# Varying an antibody Fv against a phage tail assembly protein

An arginine in a loop of the target, a phage tail assembly protein from Brevundimonas, meets a cluster of aspartates on the starting antibody's VL chain. Nearby, the VH chain lies across strands, loops and helical segments.

Target: MSDDAQTAEKKRLTVNVPLDTAIMRGKQEIKSLTLRKPKGGALSGVKTVDLLNLDLVAASKVVPRISSPRITAQEFLDMEAEDCVAVAGEVAAFLLQKRQKVEHGLEA

Starting design: VH: QVQLQESGAGLVKPSETLSLTCGVAGGSIRGYAWSWIRQPPGKGLEWIGEIIQVEVTNYNPSLKSRVTISVDTSKSQFSLKLSSVTAADTAVYYCARLPWFFMEPGEDDYWGQGTLVTVSS VL: DIQMTQSPSILSASVGDRVTITCRASQSVDDGLAWYQQKPGKAPTLVIYDASNLQSGVPSRFSGTESGTEFTLTISSLQPDDFATYYCQQDFTHPYTFGQGTKLEIK

Structure prediction before any mutation:
């Protein structure tokens, strides 16, 4: 990592996403999902542009691969729309999490 | 390679608190889920719980009221406390990084060697 | 909790035999099923993940299959190193649960 401390930001490796409406599994409630930053394998068969555009079908293929607890594609798609978008948004955020280029002269 | 090692007292009196620490060597403790699992002598395995990214804990409901899992990132350690123990809590206790996320090529599970904790008066 | 029921509890077999161990989930776990091998005095080691994927370094004589909520571990030709206790574990929903184990012992 750069030894320039001013503007370097650590990349997130996980995020916890609270759900406004719990996913129900019988008597159990899933009230939040913890997502792990996807590696390339978790994106297999899915176009990154679709994820960046918050395509919920694309998100439904990736979320099961990176979620704790695991959920199915159908469970994801059965969530309220605002929860789907919140989760899909965090997936997109992982993809946009490039290491910032350290700008010369801005840190002075 | 990541290596895990349990440590702590091997004998605990009934009604007291069982306390174990797992040292994590050869890898980062951040960004992963770390689990405690136990196995009574001659019996099967029971998942106790996990801690994810030093913040999120998930506990087995059967133990939830008595269990606390925490992380000390500065020491690269995570810990288990189980309060109000009885003889039923006698078991080999393992710390582990379990494969509960989509496996990437070359990723392995990691387990400590296990430590027997006996609850006896 | 999802109950994982293994059968048989004890399986006696000879070197060279084909053996099959089954694990049934009380409800759907999708493909979130792992098989572990445990030898006396040792921690479990992963054999199969996601129901059918062979862990790196595990001999190809091990395989896993699924049909609905029933999962099968097969060893096509037993070797001396394969005598151990085998556990299935679901990692689909909390709490993660293990089967009660199958002890595979020499006949």
């Amino acid at each position: 990592m750069s030894d320039d401390a001013q503007t370097a930001e650590k990349k997130r490796l996980t995020v916890n996403v609270p759900l406004d409406t719990a996913i129900m599994r019988g008597k159990q409630e899933i009230k939040s999902l913890t997502l792990r930053k996807p590696k390339g394998g978790a994106l297999s068969g899915v176009k990154t542009v679709d994820l960046l555009n918050l395509d919920l079908v694309a998100a439904s293929k990736v979320v099961p691969r990176i979620s704790s607890p695991r959920i199915t594609a159908q469970e994801f798609l059965d969530m309220e729309a605002e929860d789907c978008v919140a989760v899909a948004g965090e997936v997109a955020a992982f993809l946009l999490q490039k290491r910032q280029k350290v700008e010369h002269g801005l840190e002075a | 390679q990541v290596q895990l090692q349990e440590s702590g007292a091997g004998l605990v009196k009934p009604s007291e608190t069982l306390s174990l620490t797992c040292g994590v060597a050869g890898g980062s403790i951040r960004g992963y889920a770390w689990s405690w699992i136990r196995q009574p002598p001659g019996k099967g395995l029971e998942w106790i719980g996990e801690i994810i990214q030093v913040e999120v804990t998930n506990y087995n409901p059967s133990l939830k009221s008595r269990v606390t899992i925490s992380v000390d990132t500065s020491k690269s350690q995570f810990s288990l406390k189980l309060s109000s123990v009885t003889a039923a809590d006698t078991a080999v206790y393992y710390c582990a990084r379990l494969p509960w996320f989509f496996m990437e090529p070359g990723e392995d599970d990691y387990w400590g060697q296990g430590t027997l904790v006996t609850v006896s008066s | 909790d999802i109950q994982m029921t293994q059968s048989p509890s004890i399986l006696s077999a000879s070197v060279g035999d084909r053996v099959t161990i089954t694990c049934r989930a009380s409800q759907s776990v999708d493909d979130g099923l792992a098989w572990y091998q445990q030898k006396p005095g040792k921690a479990p080691t992963l054999v199969i993940y996601d129901a059918s994927n062979l862990q790196s370094g595990v001999p190809s004589r091990f395989s896993g299959t699924e049909s609905g909520t029933e999962f099968t571990l097969t060893i096509s030709s037993l070797q001396p190193d394969d005598f151990a206790t085998y556990y299935c574990q679901q990692d689909f929903t909390h709490p993660y649960t293990f089967g009660q184990g199958t002890k595979l012992e020499i006949k």

All structures and outcomes here come from computation, not measurement. Numbering runs sequentially along each chain and follows no antibody scheme. Binder residues are marked VH or VL, and each design is compared with the baseline, the best design so far.

## VH W to K at position 100

VH W100, in CDR-H3, rests against target S68. Changing it to lysine seems to hurt predicted binding.

The model cannot place this variant reliably. A flexible, charged chain is probably a poor substitute for an aromatic ring on this basic surface. The tryptophan stays.

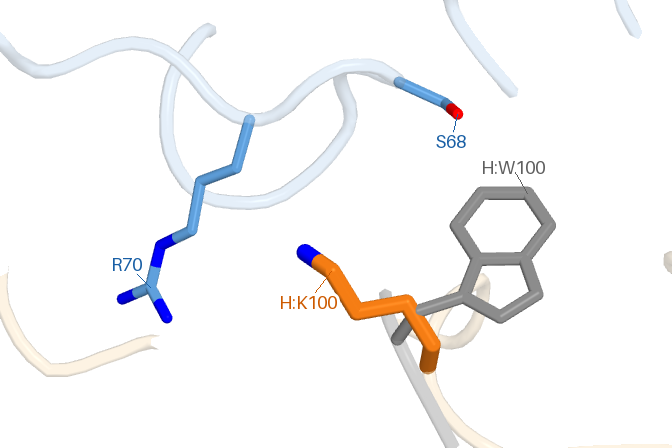
VH W to K at position 100 beside target S68 and R70, with the old side chain gray, the new one orange and target residues blue. Throughout, dashed lines are the polar contacts of just the one model drawn; the text follows the consensus of the predictions, so the two can differ.

## VH Y to L at position 32

VH Y32, in CDR-H1, has no consistent contact with the target. The leucine variant's affinity is estimated to be close to the baseline's.

Leucine also stays clear of the target, which likely explains the tolerance, although some contacts shift elsewhere. The change is not kept.

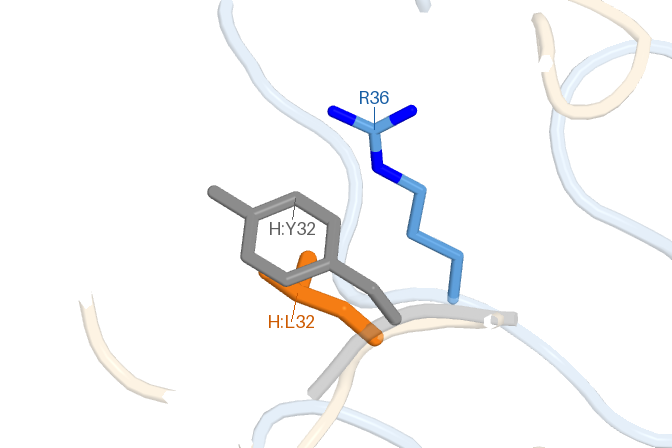
VH Y to L at position 32, with target R36.

## VH Q to L at position 53 and VL D to T at position 91

VH Q53, in CDR-H2, touches target T14, while VL D91, in CDR-L3, forms a salt bridge with target R70. Built from the baseline, the double variant is predicted to be the weaker binder.

No dependable bound structure emerges. Losing a polar group beside target T14, a charge beside target R70, or both could be responsible. Neither change is kept.

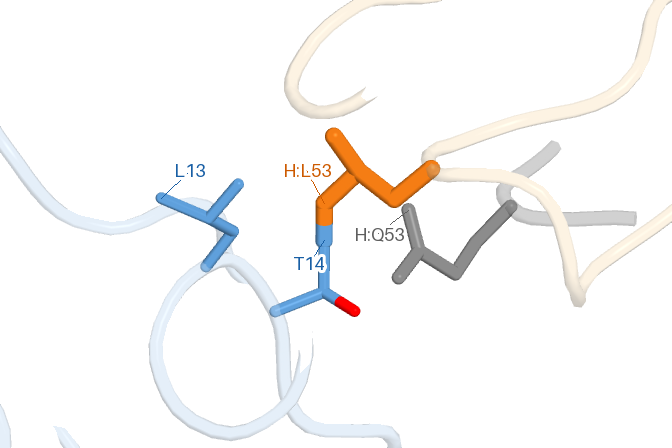
VH Q to L at position 53, with target L13 and T14.

## VH E to D at position 104

VH E104, in CDR-H3, lies against target K39. Shortening it to aspartate makes computed binding about the same.

VH D104 keeps that contact and adds a salt bridge with target R36, while VL T93 loses its packing against target R25. Either acid apparently suits this basic patch. The baseline is unchanged.

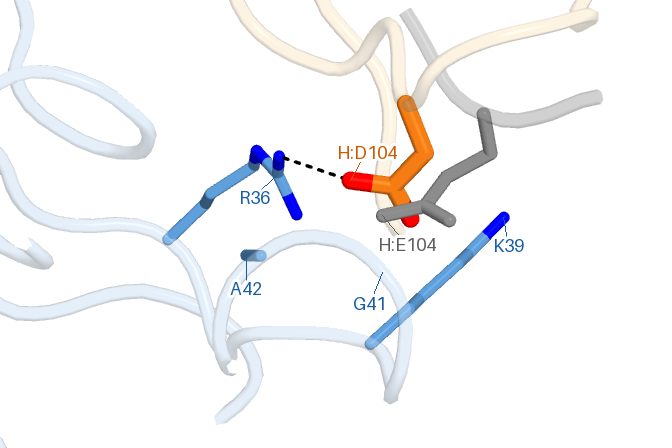
VH E to D at position 104, with target R36, K39, G41 and A42.

## VH F to G at position 101 and F to E at position 102

In CDR-H3, VH F101 covers target R36, I66, S67 and S68, and VH F102 meets the helical target residues G41, A42 and R65. The prediction is that replacing both may render the binder far more potent at binding.

The backbone of VH G101 now hydrogen-bonds to target R70. VH E102 lies against target R65 and uses its backbone to bond with target R36 and the main chain of R65. VH W100 also gains packing on target L35 and a backbone hydrogen bond to target R36. Removing the rings plausibly lets the loop settle close enough for its main chain to pair with the target, though neither change can be credited alone. Both enter the baseline.

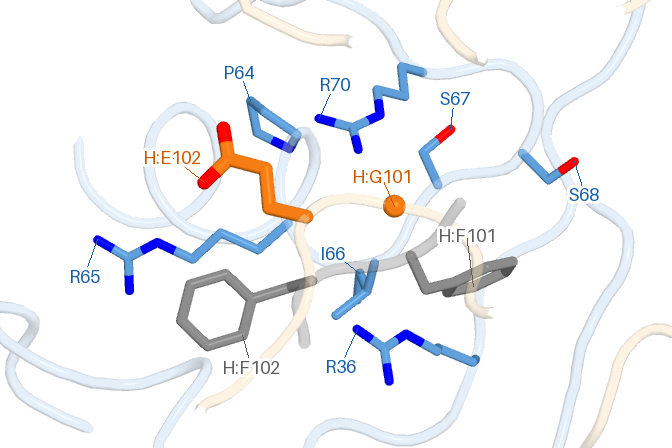
VH F to G at position 101 and F to E at position 102, with target R36, P64 through S68, and R70.

## VH G to Q at position 101 and E to Y at position 107

VH G101 bonds through its backbone to target R70, and VH E107, also in CDR-H3, forms a salt bridge with target R36. In the model, this pair of changes seems to hurt binding greatly.

The variant finds no convincing position on the target. Glutamine may crowd the loop, and tyrosine cannot replace the acid's charge. Both changes are dropped.

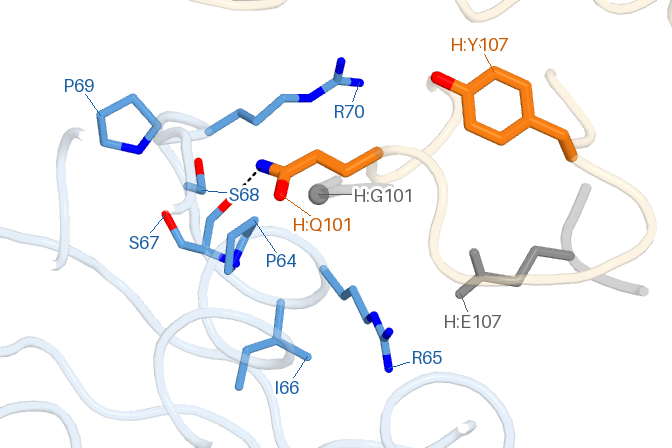
VH G to Q at position 101 and E to Y at position 107, with target P64 through R70.

## VH W to L at position 100 and E to L at position 102

VH W100 now packs against target T14, T34, L35, R36, S67 and S68, while VH E102 makes backbone hydrogen bonds with target R36 and R65. With leucine at both positions, estimated affinity falls far below the baseline's.

The modelled complex is too uncertain to read. Leucine may fail to cover the surface that a flat ring spans, but the change at VH 102 could also contribute. The baseline stands.

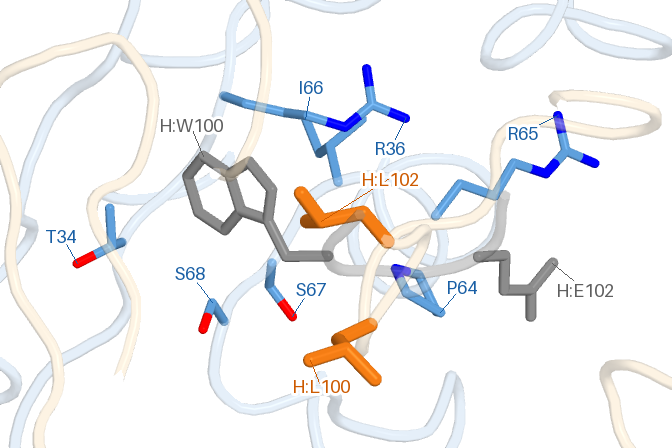
VH W to L at position 100 and E to L at position 102, with target T34, R36 and P64 through S68.

## VH Q to S at position 53 and E to R at position 102

VH Q53 hydrogen-bonds to T14 on a target strand, and VH E102 engages target R36 and R65. The variant built with serine and arginine is predicted to be the stronger binder.

VH S53 keeps the hydrogen bond and also packs against target T14. VH R102 preserves the backbone bonds, despite bringing a like charge near target R70. Since these bonds survive a charge reversal, the position probably works mainly through its backbone. The source of the gain is not isolated, and both changes are carried forward.

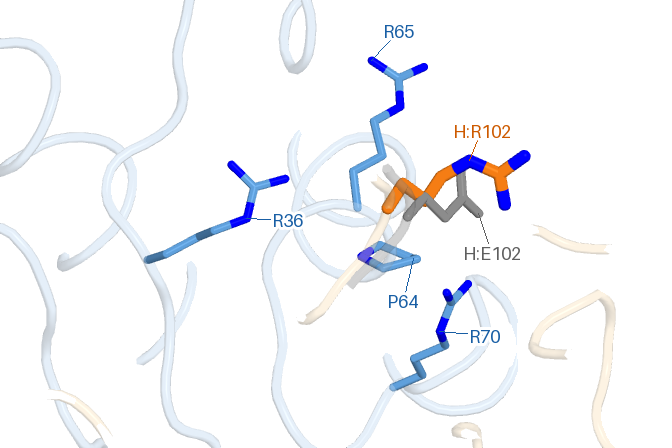
VH E to R at position 102, with target R36, P64, R65 and R70.

## VH E to R at position 104 and VL F to V at position 92

VH E104 now touches target G41 and A42 and hydrogen-bonds to the latter's backbone. VL F92, in CDR-L3, lies across target R25, R70 and T72. Changing both makes predicted binding much weaker.

VH R104 holds no lasting contact. VL V92 keeps a backbone bond to target R25 but packs only against target R70. Repulsion from the basic surface and loss of the ring's reach are both plausible causes. Neither change is kept.

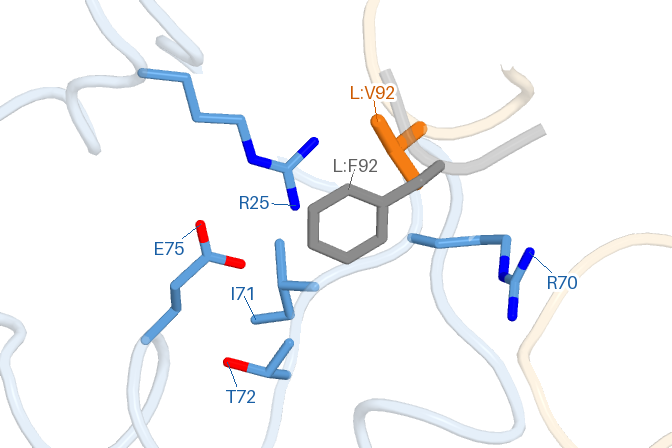
VL F to V at position 92, with target R25, R70, I71, T72 and E75.

## VL D to L at position 91 and T to N at position 93

VL D91 pairs with the charge of target R70, and VL T93 packs against and hydrogen-bonds to target R25. By the model's estimate, these changes may leave the binder about equally potent at binding.

VL L91 only grazes target R70, while VL N93 hydrogen-bonds to target R25 and Q28. VH W100 gains a bond to the backbone of target I66. Either the lost salt bridge is dispensable or the new bonds offset it. The baseline stays as it is.

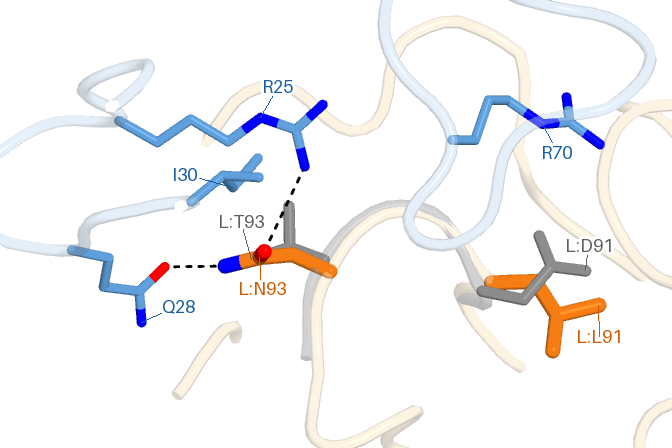
VL D to L at position 91 and T to N at position 93, with target R25, Q28, I30 and R70.

## VH E to H at position 104 and VL D to L at position 30

VH E104 sits against target G41 and A42, and VL D30, in CDR-L1, touches target T72. Replacing them seems to hurt computed binding severely.

No reliable pose is available to explain the result. Each change removes an acid facing a largely basic site, so a poorer charge match is one possibility. Both are set aside.

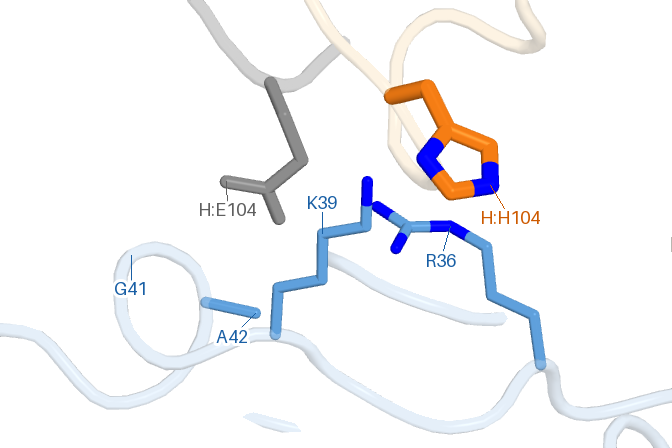
VH E to H at position 104, laid onto the baseline's pose, with target R36, K39, G41 and A42.

## VH R to I at position 30 and VL D to R at position 30

VH R30, in CDR-H1, sits near the like charge of target K10, and VL D30 contacts target T72. This variant's affinity is estimated to be lower than the baseline's.

VH I30 just brushes target L13, and VL R30 still meets target T72. These contacts do not explain the loss, though added positive charge near the target's R70 loop might. The baseline is retained.

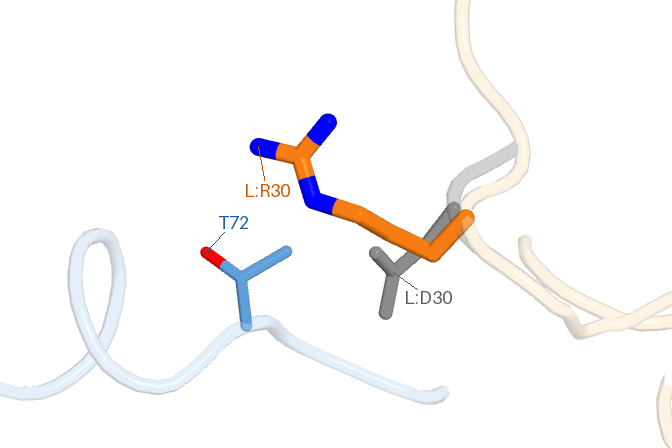
VL D to R at position 30, with target T72.

## VH W to F at position 100

VH W100 spans target strand residues T14, T34, L35 and R36 and loop residues S67 and S68. Built from the baseline, the phenylalanine variant is expected to be the stronger binder.

VH F100 keeps the same partners and the backbone bond to target R36, while VH G101 loses its bond to target R70. The contacts give no clear reason for the gain, but the smaller ring may fit more easily. This change joins the baseline.

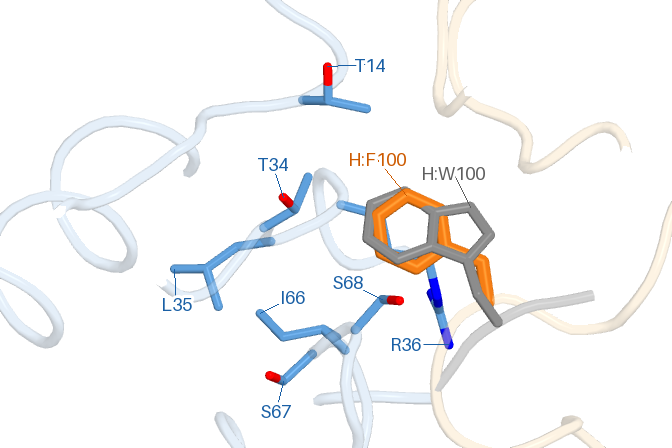
VH W to F at position 100, with target T14, T34 through R36, and I66 through S68.

## VH E to Y at position 50

VH E50, in CDR-H2, makes only glancing contact with target S68. Tyrosine here may render the binder far less potent at binding, according to the prediction.

The variant cannot be placed with confidence. The bulky ring may crowd the target loop or disturb the binder's own loops, and the lost charge may matter too. Glutamate stays.

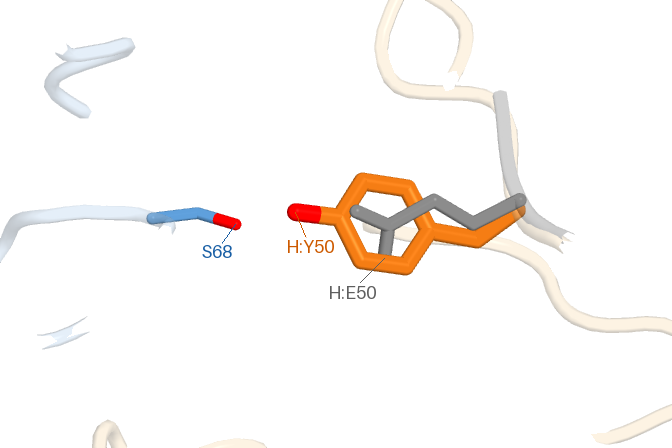
VH E to Y at position 50, laid onto the baseline's pose, with target S68.

## VH G to D at position 31

VH G31, in CDR-H1, skims target L13 and T14. Aspartate seems to hurt modelled binding.

VH D31 packs against target L13 and polar contacts appear elsewhere, but VH S53 loses its packing on target T14. The added side chain may shift the fit along this strand, though the contacts leave the cause open. The change is not kept.

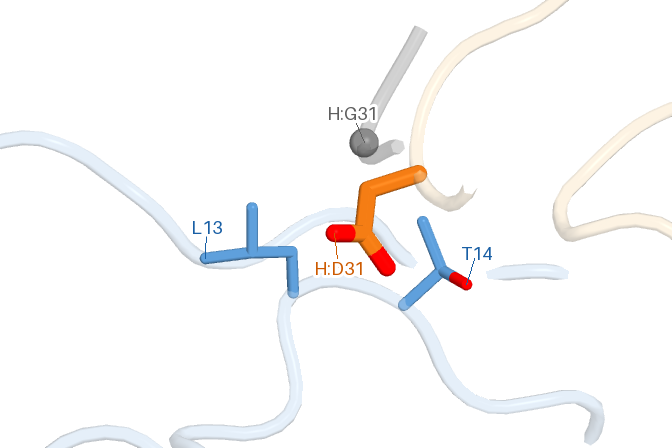
VH G to D at position 31, with target L13 and T14.

## The resulting design

The best design of the series carries four VH changes: Q to S at position 53, W to F at position 100, F to G at position 101 and F to R at position 102. It is predicted to bind far better than the start, with a confidently modelled interface.

Final design: VH: QVQLQESGAGLVKPSETLSLTCGVAGGSIRGYAWSWIRQPPGKGLEWIGEIISVEVTNYNPSLKSRVTISVDTSKSQFSLKLSSVTAADTAVYYCARLPFGRMEPGEDDYWGQGTLVTVSS VL: DIQMTQSPSILSASVGDRVTITCRASQSVDDGLAWYQQKPGKAPTLVIYDASNLQSGVPSRFSGTESGTEFTLTISSLQPDDFATYYCQQDFTHPYTFGQGTKLEIK

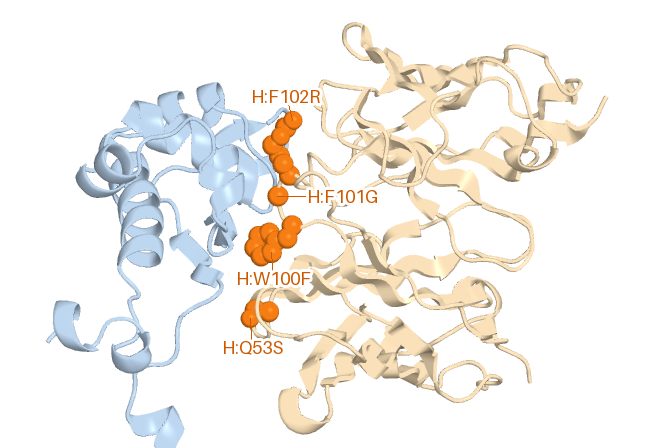
The whole final complex, with the target pale blue, the binder pale orange and side chains that differ from the start as orange spheres.

## What this target wants from a binder

The predictions favor a CDR-H3 that combines aromatic packing with backbone hydrogen bonds to target R36 and R65. They prefer phenylalanine to tryptophan at VH 100, followed by glycine at VH 101 and a long polar residue, arginine or glutamate, at VH 102. An acid suits VH 104, and serine at VH 53 fits against target T14.

On VL, the favored arrangement surrounds target R70 with D31, D50 and D91, although VL D91 can give way to leucine when VL 93 becomes asparagine. The ring of VL F92 spans target R25, R70 and T72, and a small hydrogen-bonding side chain at VL 93 meets target R25.

The predictions argue against lysine at VH 100, tyrosine at VH 50, aspartate at VH 31 and adjacent phenylalanines at VH 101 and 102. With less certainty, because the changes come in pairs, they also discourage removing the ring at VL 92 or the acids at VH 104, VH 107 and VL 30.